The target is a DUF4440 domain-containing protein from Burkholderiales.

Target sequence: MFKKWMHLCAAVICSMSIAHGAAAAPDEERVAEQVEQLRAAMLHPGDRAALDRLALDELSYGHSNGKVQDKAEFIGALVSGASDFTSIALSDQSVKISGDTAVVRHTLVAVTNDSGKPGNVSLKILMVWKKDSGHWRLLARQAVRFNA

Starting minibinder: PMSRREFRRFKREVIRIFRALERRRESDGSDDGRREAERLRRLVQRAERQGPGRSAELQNLIQLARSLLRQLARRRANNSSNSRDSRDSRYYQ

Predicted structure:
Amino acid sequence: MFKKWMHLCAAVICSMSIAHGAAAAPDEERVAEQVEQLRAAMLHPGDRAALDRLALDELSYGHSNGKVQDKAEFIGALVSGASDFTSIALSDQSVKISGDTAVVRHTLVAVTNDSGKPGNVSLKILMVWKKDSGHWRLLARQAVRFNA
Amino acid sequence: PMSRREFRRFKREVIRIFRALERRRESDGSDDGRREAERLRRLVQRAERQGPGRSAELQNLIQLARSLLRQLARRRANNSSNSRDSRDSRYYQ
């Protein structure tokens, strides 16, 4: 039972160096699951309700070119295909909990098809998640490009 | 099965190829990615020969690499019949 569940959660996140052996799921593991749910929802944005539940109304979503979207703009871009992810891989993820706030960092590599135009991106991501009524929800995200 | 060292190397090389394609696309706007595709194909074949990954991260990286290979093949087909696509590219997610 534990083996299957932990394999699903742990396989994407190799940057978490602290072992989380506990009878109850620690907050780091809960946040990592929400990050995976966001990754999946961005790949399949037809389920708008999933995106809606994963983010706070106050969402600030920053792109690597400096563009910033609010929640409605972020979800709208995914639903319309203006932002269109064909595949997303996350690596080197860290999760740091401070009370009801979580700071997540990871590398994001993706194949894209924004507005029907094929592309690919490689980014370093910062996310801030907030525990809201027992649920971790995305408050802020900023992407930057790798130093070349 | 792939060792931890081999996995870290595979991940690094996949990311390096993606970054190289980003730079070329930004510099000339037209990028069929033949050299990058060949390197990526060889990396994926090697990873697949070591057996199915038990790690979701490895599986996601292989899926990502395969997705890029499909995209590059489609771009080459489009470039031979429609050169317009190569000039209007801004990648910033």

All structures and binding changes described here were predicted by a computational model, and none was measured.

## Candidate 1: E22L and L61P

In the binder's first helix, E22 lay against target V121 and S122 and hydrogen-bonded to S122. L61, in the third helix, touched target A89. Predicted affinity fell sharply with the two swaps, and the starting design was kept.

No reliable bound structure emerged. Leucine cannot make glutamate's hydrogen bonds and proline tends to break helices, so either swap could have been responsible.

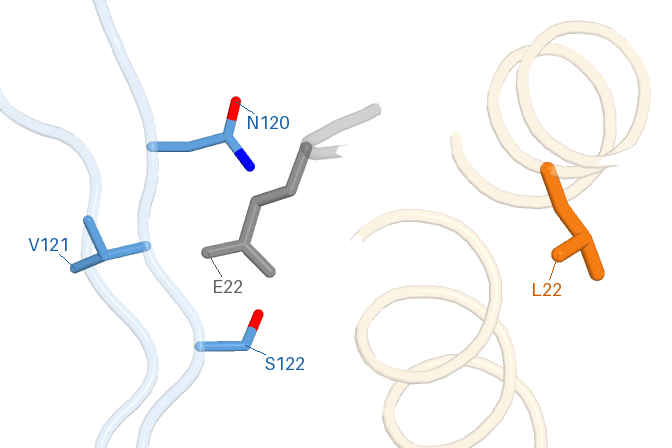
E22L beside target N120, V121 and S122, with the old side chain in gray, the new one in orange and target residues in blue. Dashes in these pictures mark polar contacts in a single prediction; the description keeps to bonds found in a majority of the models.

## Candidate 2: N60R

Binder N60, in the third helix, rested on target A89. Arginine here was predicted to strengthen binding, making this the best design so far.

R60 formed a salt bridge with target E36 and lay against target R39, despite their like charges. Reaching these helical residues probably accounted for the gain, although contacts also shifted at binder L61 and in the C-terminal tail.

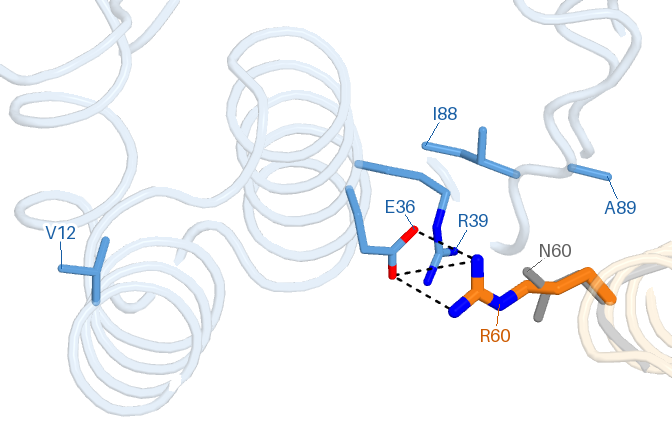
N60R with target E36, R39, I88 and A89.

## Candidate 3: Y92M and Q93D

In the binder's tail, Y92 contacted target H63 and N65. Q93 touched target F85 and V121 and hydrogen-bonded to H63, D114 and R141. Predicted affinity held level, and candidate 2 stayed the best design so far.

Neither new residue kept a steady hold on the target, which suggested that the tail's many apparent contacts had contributed little.

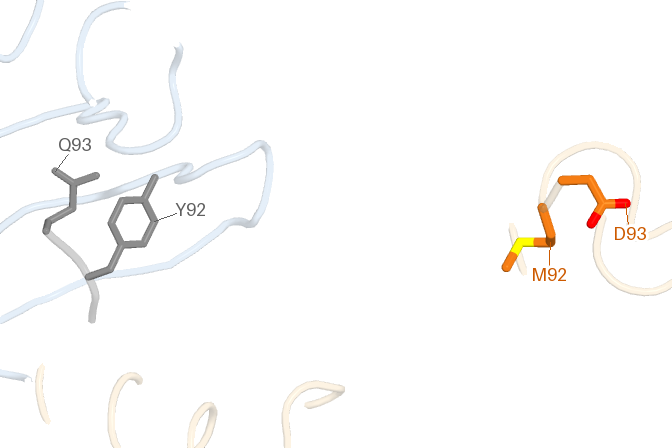
Y92M and Q93D, with no target residue close enough to draw.

## Candidate 4: L61Y and R75L

Both swaps lay in the third helix, where L61 now only grazed target A89 and R75 rested on target P118. This candidate outperformed candidate 2 in silico, and both swaps were carried forward.

Y61 spread across target A89, S91 and V109 and hydrogen-bonded to S91. L75 kept the contact with P118, and binder L68 picked up target V111. A broad ring plausibly covers this strand surface better, while leucine suits a nonpolar proline, but neither swap was tested alone.

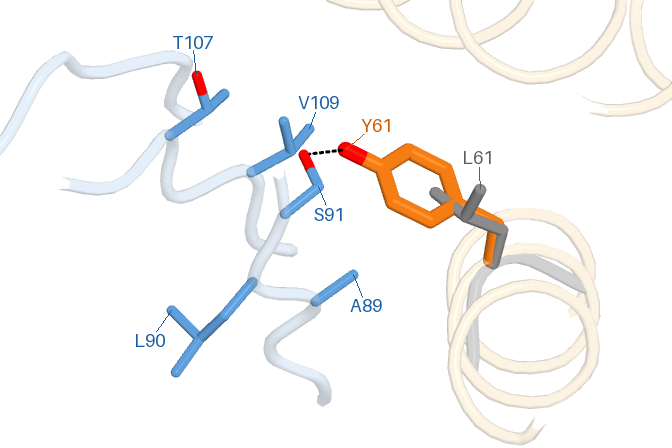
L61Y with target A89, L90, S91, T107 and V109.

## Candidate 5: R23Q and S89N

Neither R23, in the binder's first helix, nor S89, in its tail, had a lasting contact with the target. The swaps left predicted binding essentially unchanged, so candidate 4 remained the best design so far.

The new residues also stayed clear of the target, the likely reason they mattered so little.

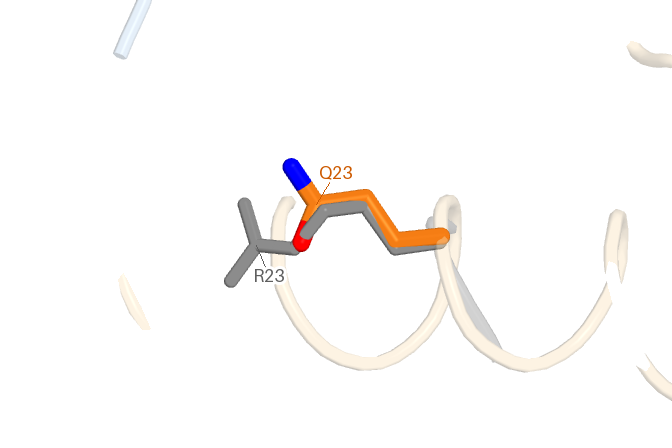
R23Q, with no target residue near enough to show.

## Candidate 6: L64V

Binder L64, in the third helix, sat on target S87, A89, V109 and A110. With valine, the design was expected to bind about as well as before, and the swap was not kept.

V64 touched the same residues, while a few first-helix contacts rearranged. This largely nonpolar patch apparently accepted either side chain.

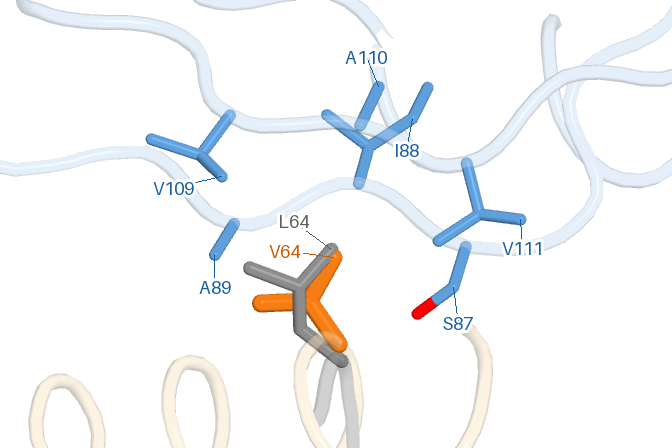
L64V against target S87, A89, V109, A110 and V111.

## Candidate 7: R60Q

Binder R60 was paired with target E36 and lay close to target R39. Glutamine performed on a par with it in silico, and arginine was retained.

Q60 hydrogen-bonded to E36 and the backbone of target L90, and touched R39 and A89. Those bonds, with relief from the like-charge pairing, may have offset the lost salt bridge. Arginine and glutamine both reached E36, whereas the shorter starting asparagine had not, so reach seemed to matter more than charge.

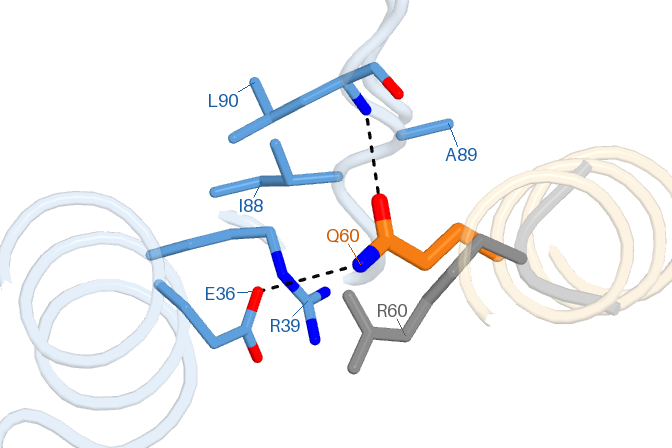
R60Q with target E36, R39, A89 and L90.

## Candidate 8: R60K and S67L

Along the third helix, R60 bridged to target E36 and S67 touched target V111. Together, the swaps were predicted to impair binding severely, and both were dropped.

The model found no convincing placement for this binder. Leucine may have crowded V111, or lysine may have fitted poorly between E36 and R39, but the effects could not be separated.

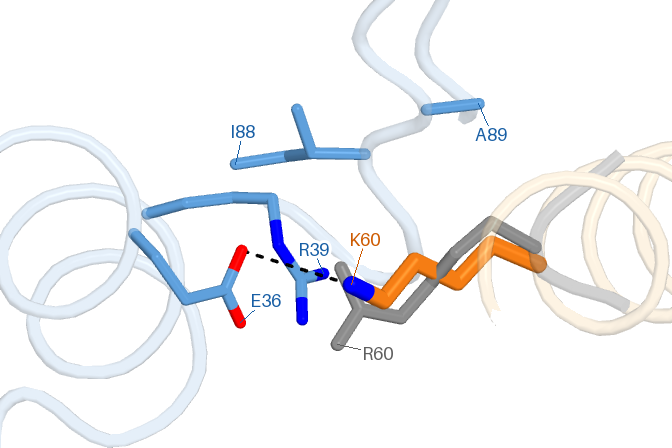
R60K near target E36, R39, I88 and A89.

## Candidate 9: R25F

In the best design so far, R25 of the first helix lay on target G119 and hydrogen-bonded to target N120. The phenylalanine variant was expected to be a far weaker binder and was discarded.

Its bound position was too uncertain to assign contacts. Phenylalanine has no side-chain hydrogen-bond donor, so losing the link to N120 was a plausible cause.

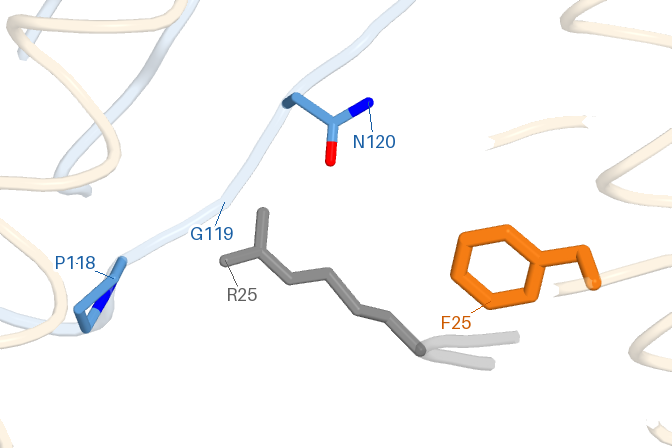
R25F beside target P118, G119 and N120.

## Candidate 10: Y92P

By candidate 4, the binder's tail residue Y92 no longer held the target consistently. Predicted affinity neither rose nor fell appreciably with proline, and tyrosine stayed.

P92 made no stable contact either, though binder K11 gained one with target S91. A loose tail can probably absorb proline's backbone restriction at little cost.

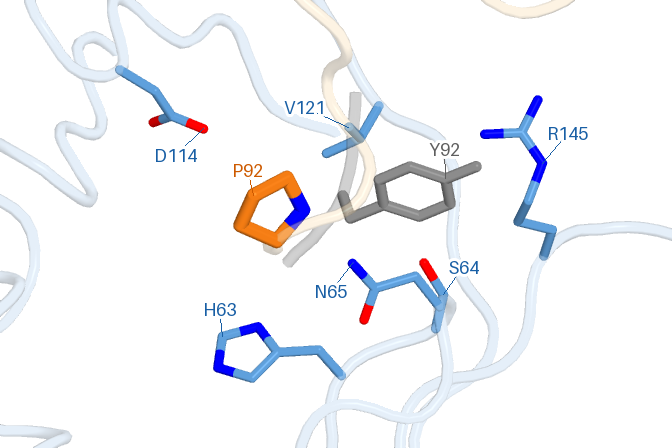
Y92P with target H63, S64, N65, D114, V121 and R145.

## Candidate 11: R25F and S89N

Binder R25 contacted target G119 and N120, while binder S89 had no regular partner. The candidate underperformed badly in silico and was set aside.

No dependable complex was predicted. R25F had done the same alone, so it was the likely cause, and the tail swap did not compensate.

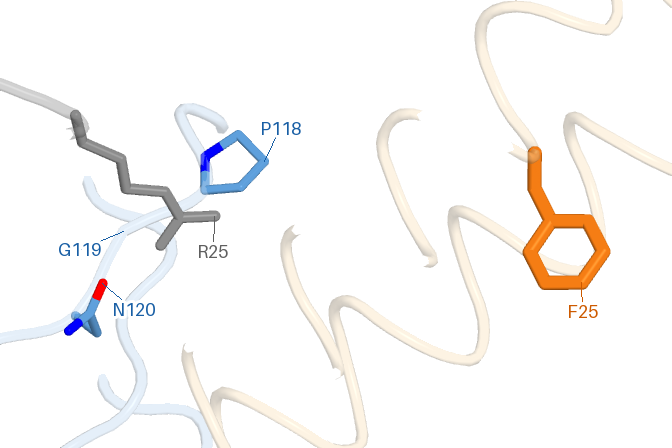
R25F next to target P118, G119 and N120.

## Candidate 12: S89N and Y92P

Both swaps replaced binder tail residues that lacked steady target contacts. Binding was predicted to stay much the same, and neither was adopted.

N89 and P92 remained unengaged. Binder K11 again touched target S91, evidently without much benefit.

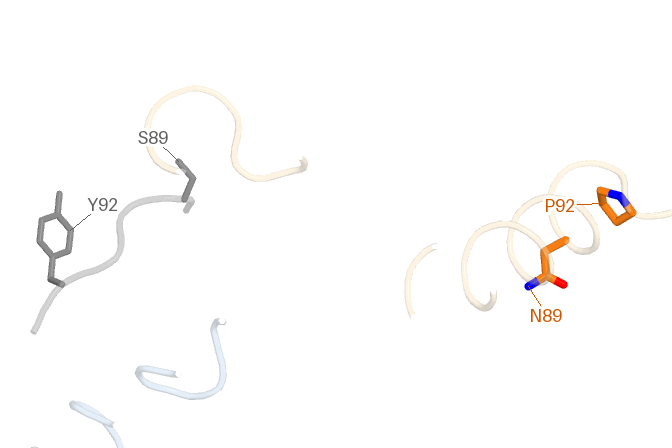
S89N and Y92P, with no target residue within drawing distance.

## Candidate 13: D85A and Y92P

Like Y92, D85 sat in the binder's tail without a persistent target partner. This pair roughly matched candidate 4 in silico and did not replace it.

Neither A85 nor P92 settled on the target, and the negative charge at position 85 appeared dispensable.

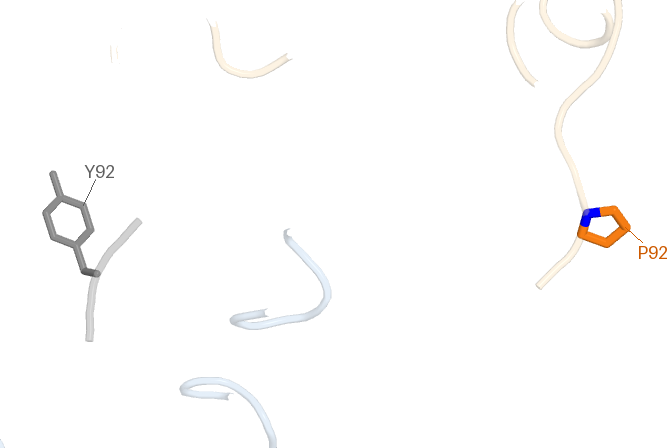
Y92P, with no target residue close enough to appear.

## Candidate 14: R25A and Y92F

Binder R25 reached target G119 and N120, whereas binder Y92 had no firm contact. Predicted affinity fell steeply, and the best design so far was unchanged.

The binder could not be placed with confidence. R25A was the likelier cause, since position 92 had tolerated methionine and proline. With both a small and a bulky replacement faring poorly, the loss of arginine's own interactions seemed a better explanation than crowding.

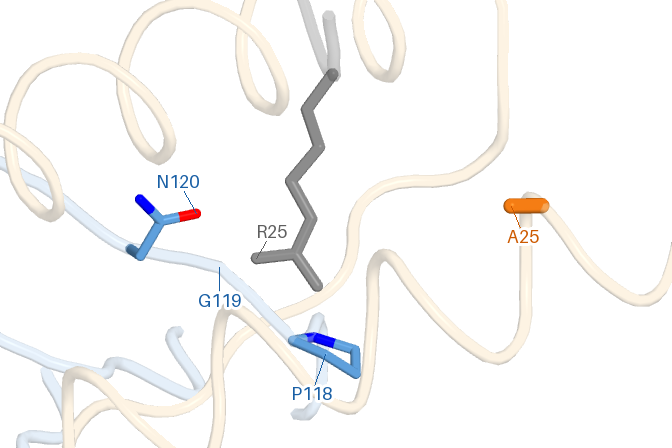
R25A beside target P118, G119 and N120.

## Candidate 15: D88Y and Y92R

In the best design so far, neither D88 nor Y92 of the binder's tail stayed in touch with the target. The swaps were predicted to have little effect on binding and were not carried forward.

Y88 and R92 found no steady partners, so making the tail more positive seemed to offer nothing.

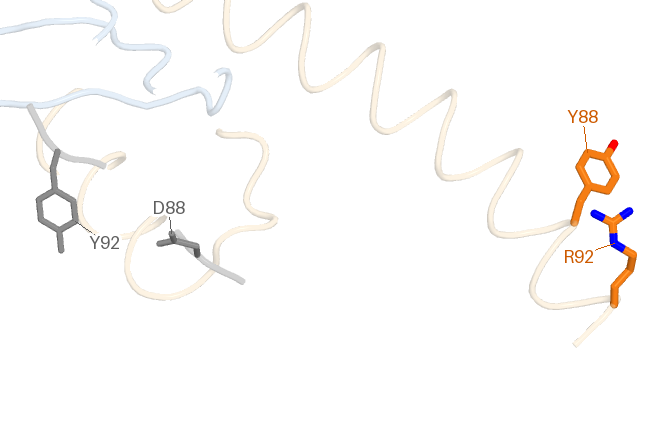
D88Y and Y92R, with no target residue close enough to draw.

## Candidate 16: S89N

Binder S89, a tail residue with no consistent target contact, was now swapped alone. Predicted affinity stayed about level, and serine was kept.

N89 did not engage the target. This supported attributing candidate 11's predicted loss to R25F.

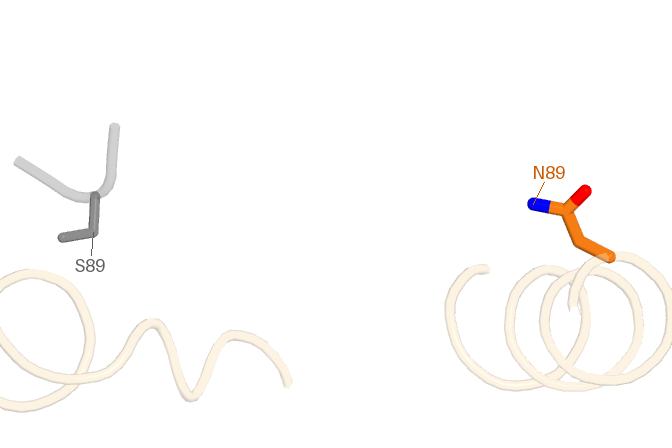
S89N, with no target residue nearby to show.

## Candidate 17: D85Q

The binder's tail residue D85 had no stable contact with the target. The glutamine variant was expected to be neither a stronger nor a weaker binder, and it was not adopted.

Q85 likewise found no partner, though binder K11 touched target S91. As with alanine, neutralizing this position seemed immaterial.

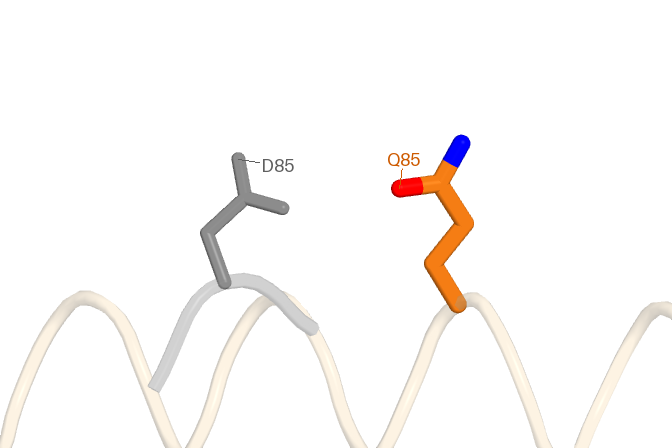
D85Q, with no target residue in drawing range.

## What the predictions favor

Candidate 4, carrying N60R, L61Y and R75L, was the best design overall. It had a confidently modelled interface and was predicted to bind more strongly than the starting design.

Final sequence: PMSRREFRRFKREVIRIFRALERRRESDGSDDGRREAERLRRLVQRAERQGPGRSAELQRYIQLARSLLRQLARLRANNSSNSRDSRDSRYYQ

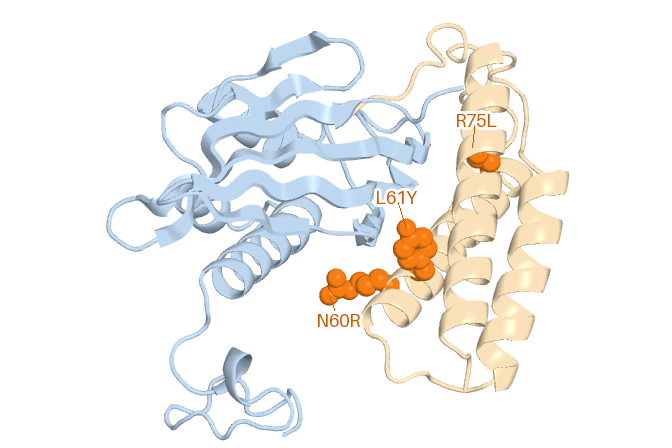
The whole final complex, with the target in pale blue, the binder in pale orange and side chains that differ from the start as orange spheres.

The predictions favored a binder whose first and third helices covered the target's exposed strands with nonpolar side chains. Binder I15, F18, Y61, L64 and L68 together covered target A89, V109, V111 and F146, and L75 met target P118. Tyrosine at 61, which also hydrogen-bonded to target S91, was favored together with leucine at 75. Position 64 accepted leucine or valine.

Around this patch, the predictions favored long polar side chains: arginine or glutamine at binder position 60 to reach target E36, and arginine at 25 for target G119 and N120. The final model also had salt bridges from binder K11 to target D92 and from binder E22 and E26 to target R145, plus hydrogen bonds from binder Q71 to the target backbone, though none was tested in isolation.

The predictions argued against replacing binder R25 with a nonpolar residue, and against the pairs E22L with L61P and R60K with S67L. Swaps in the binder's tail offered no predicted gain.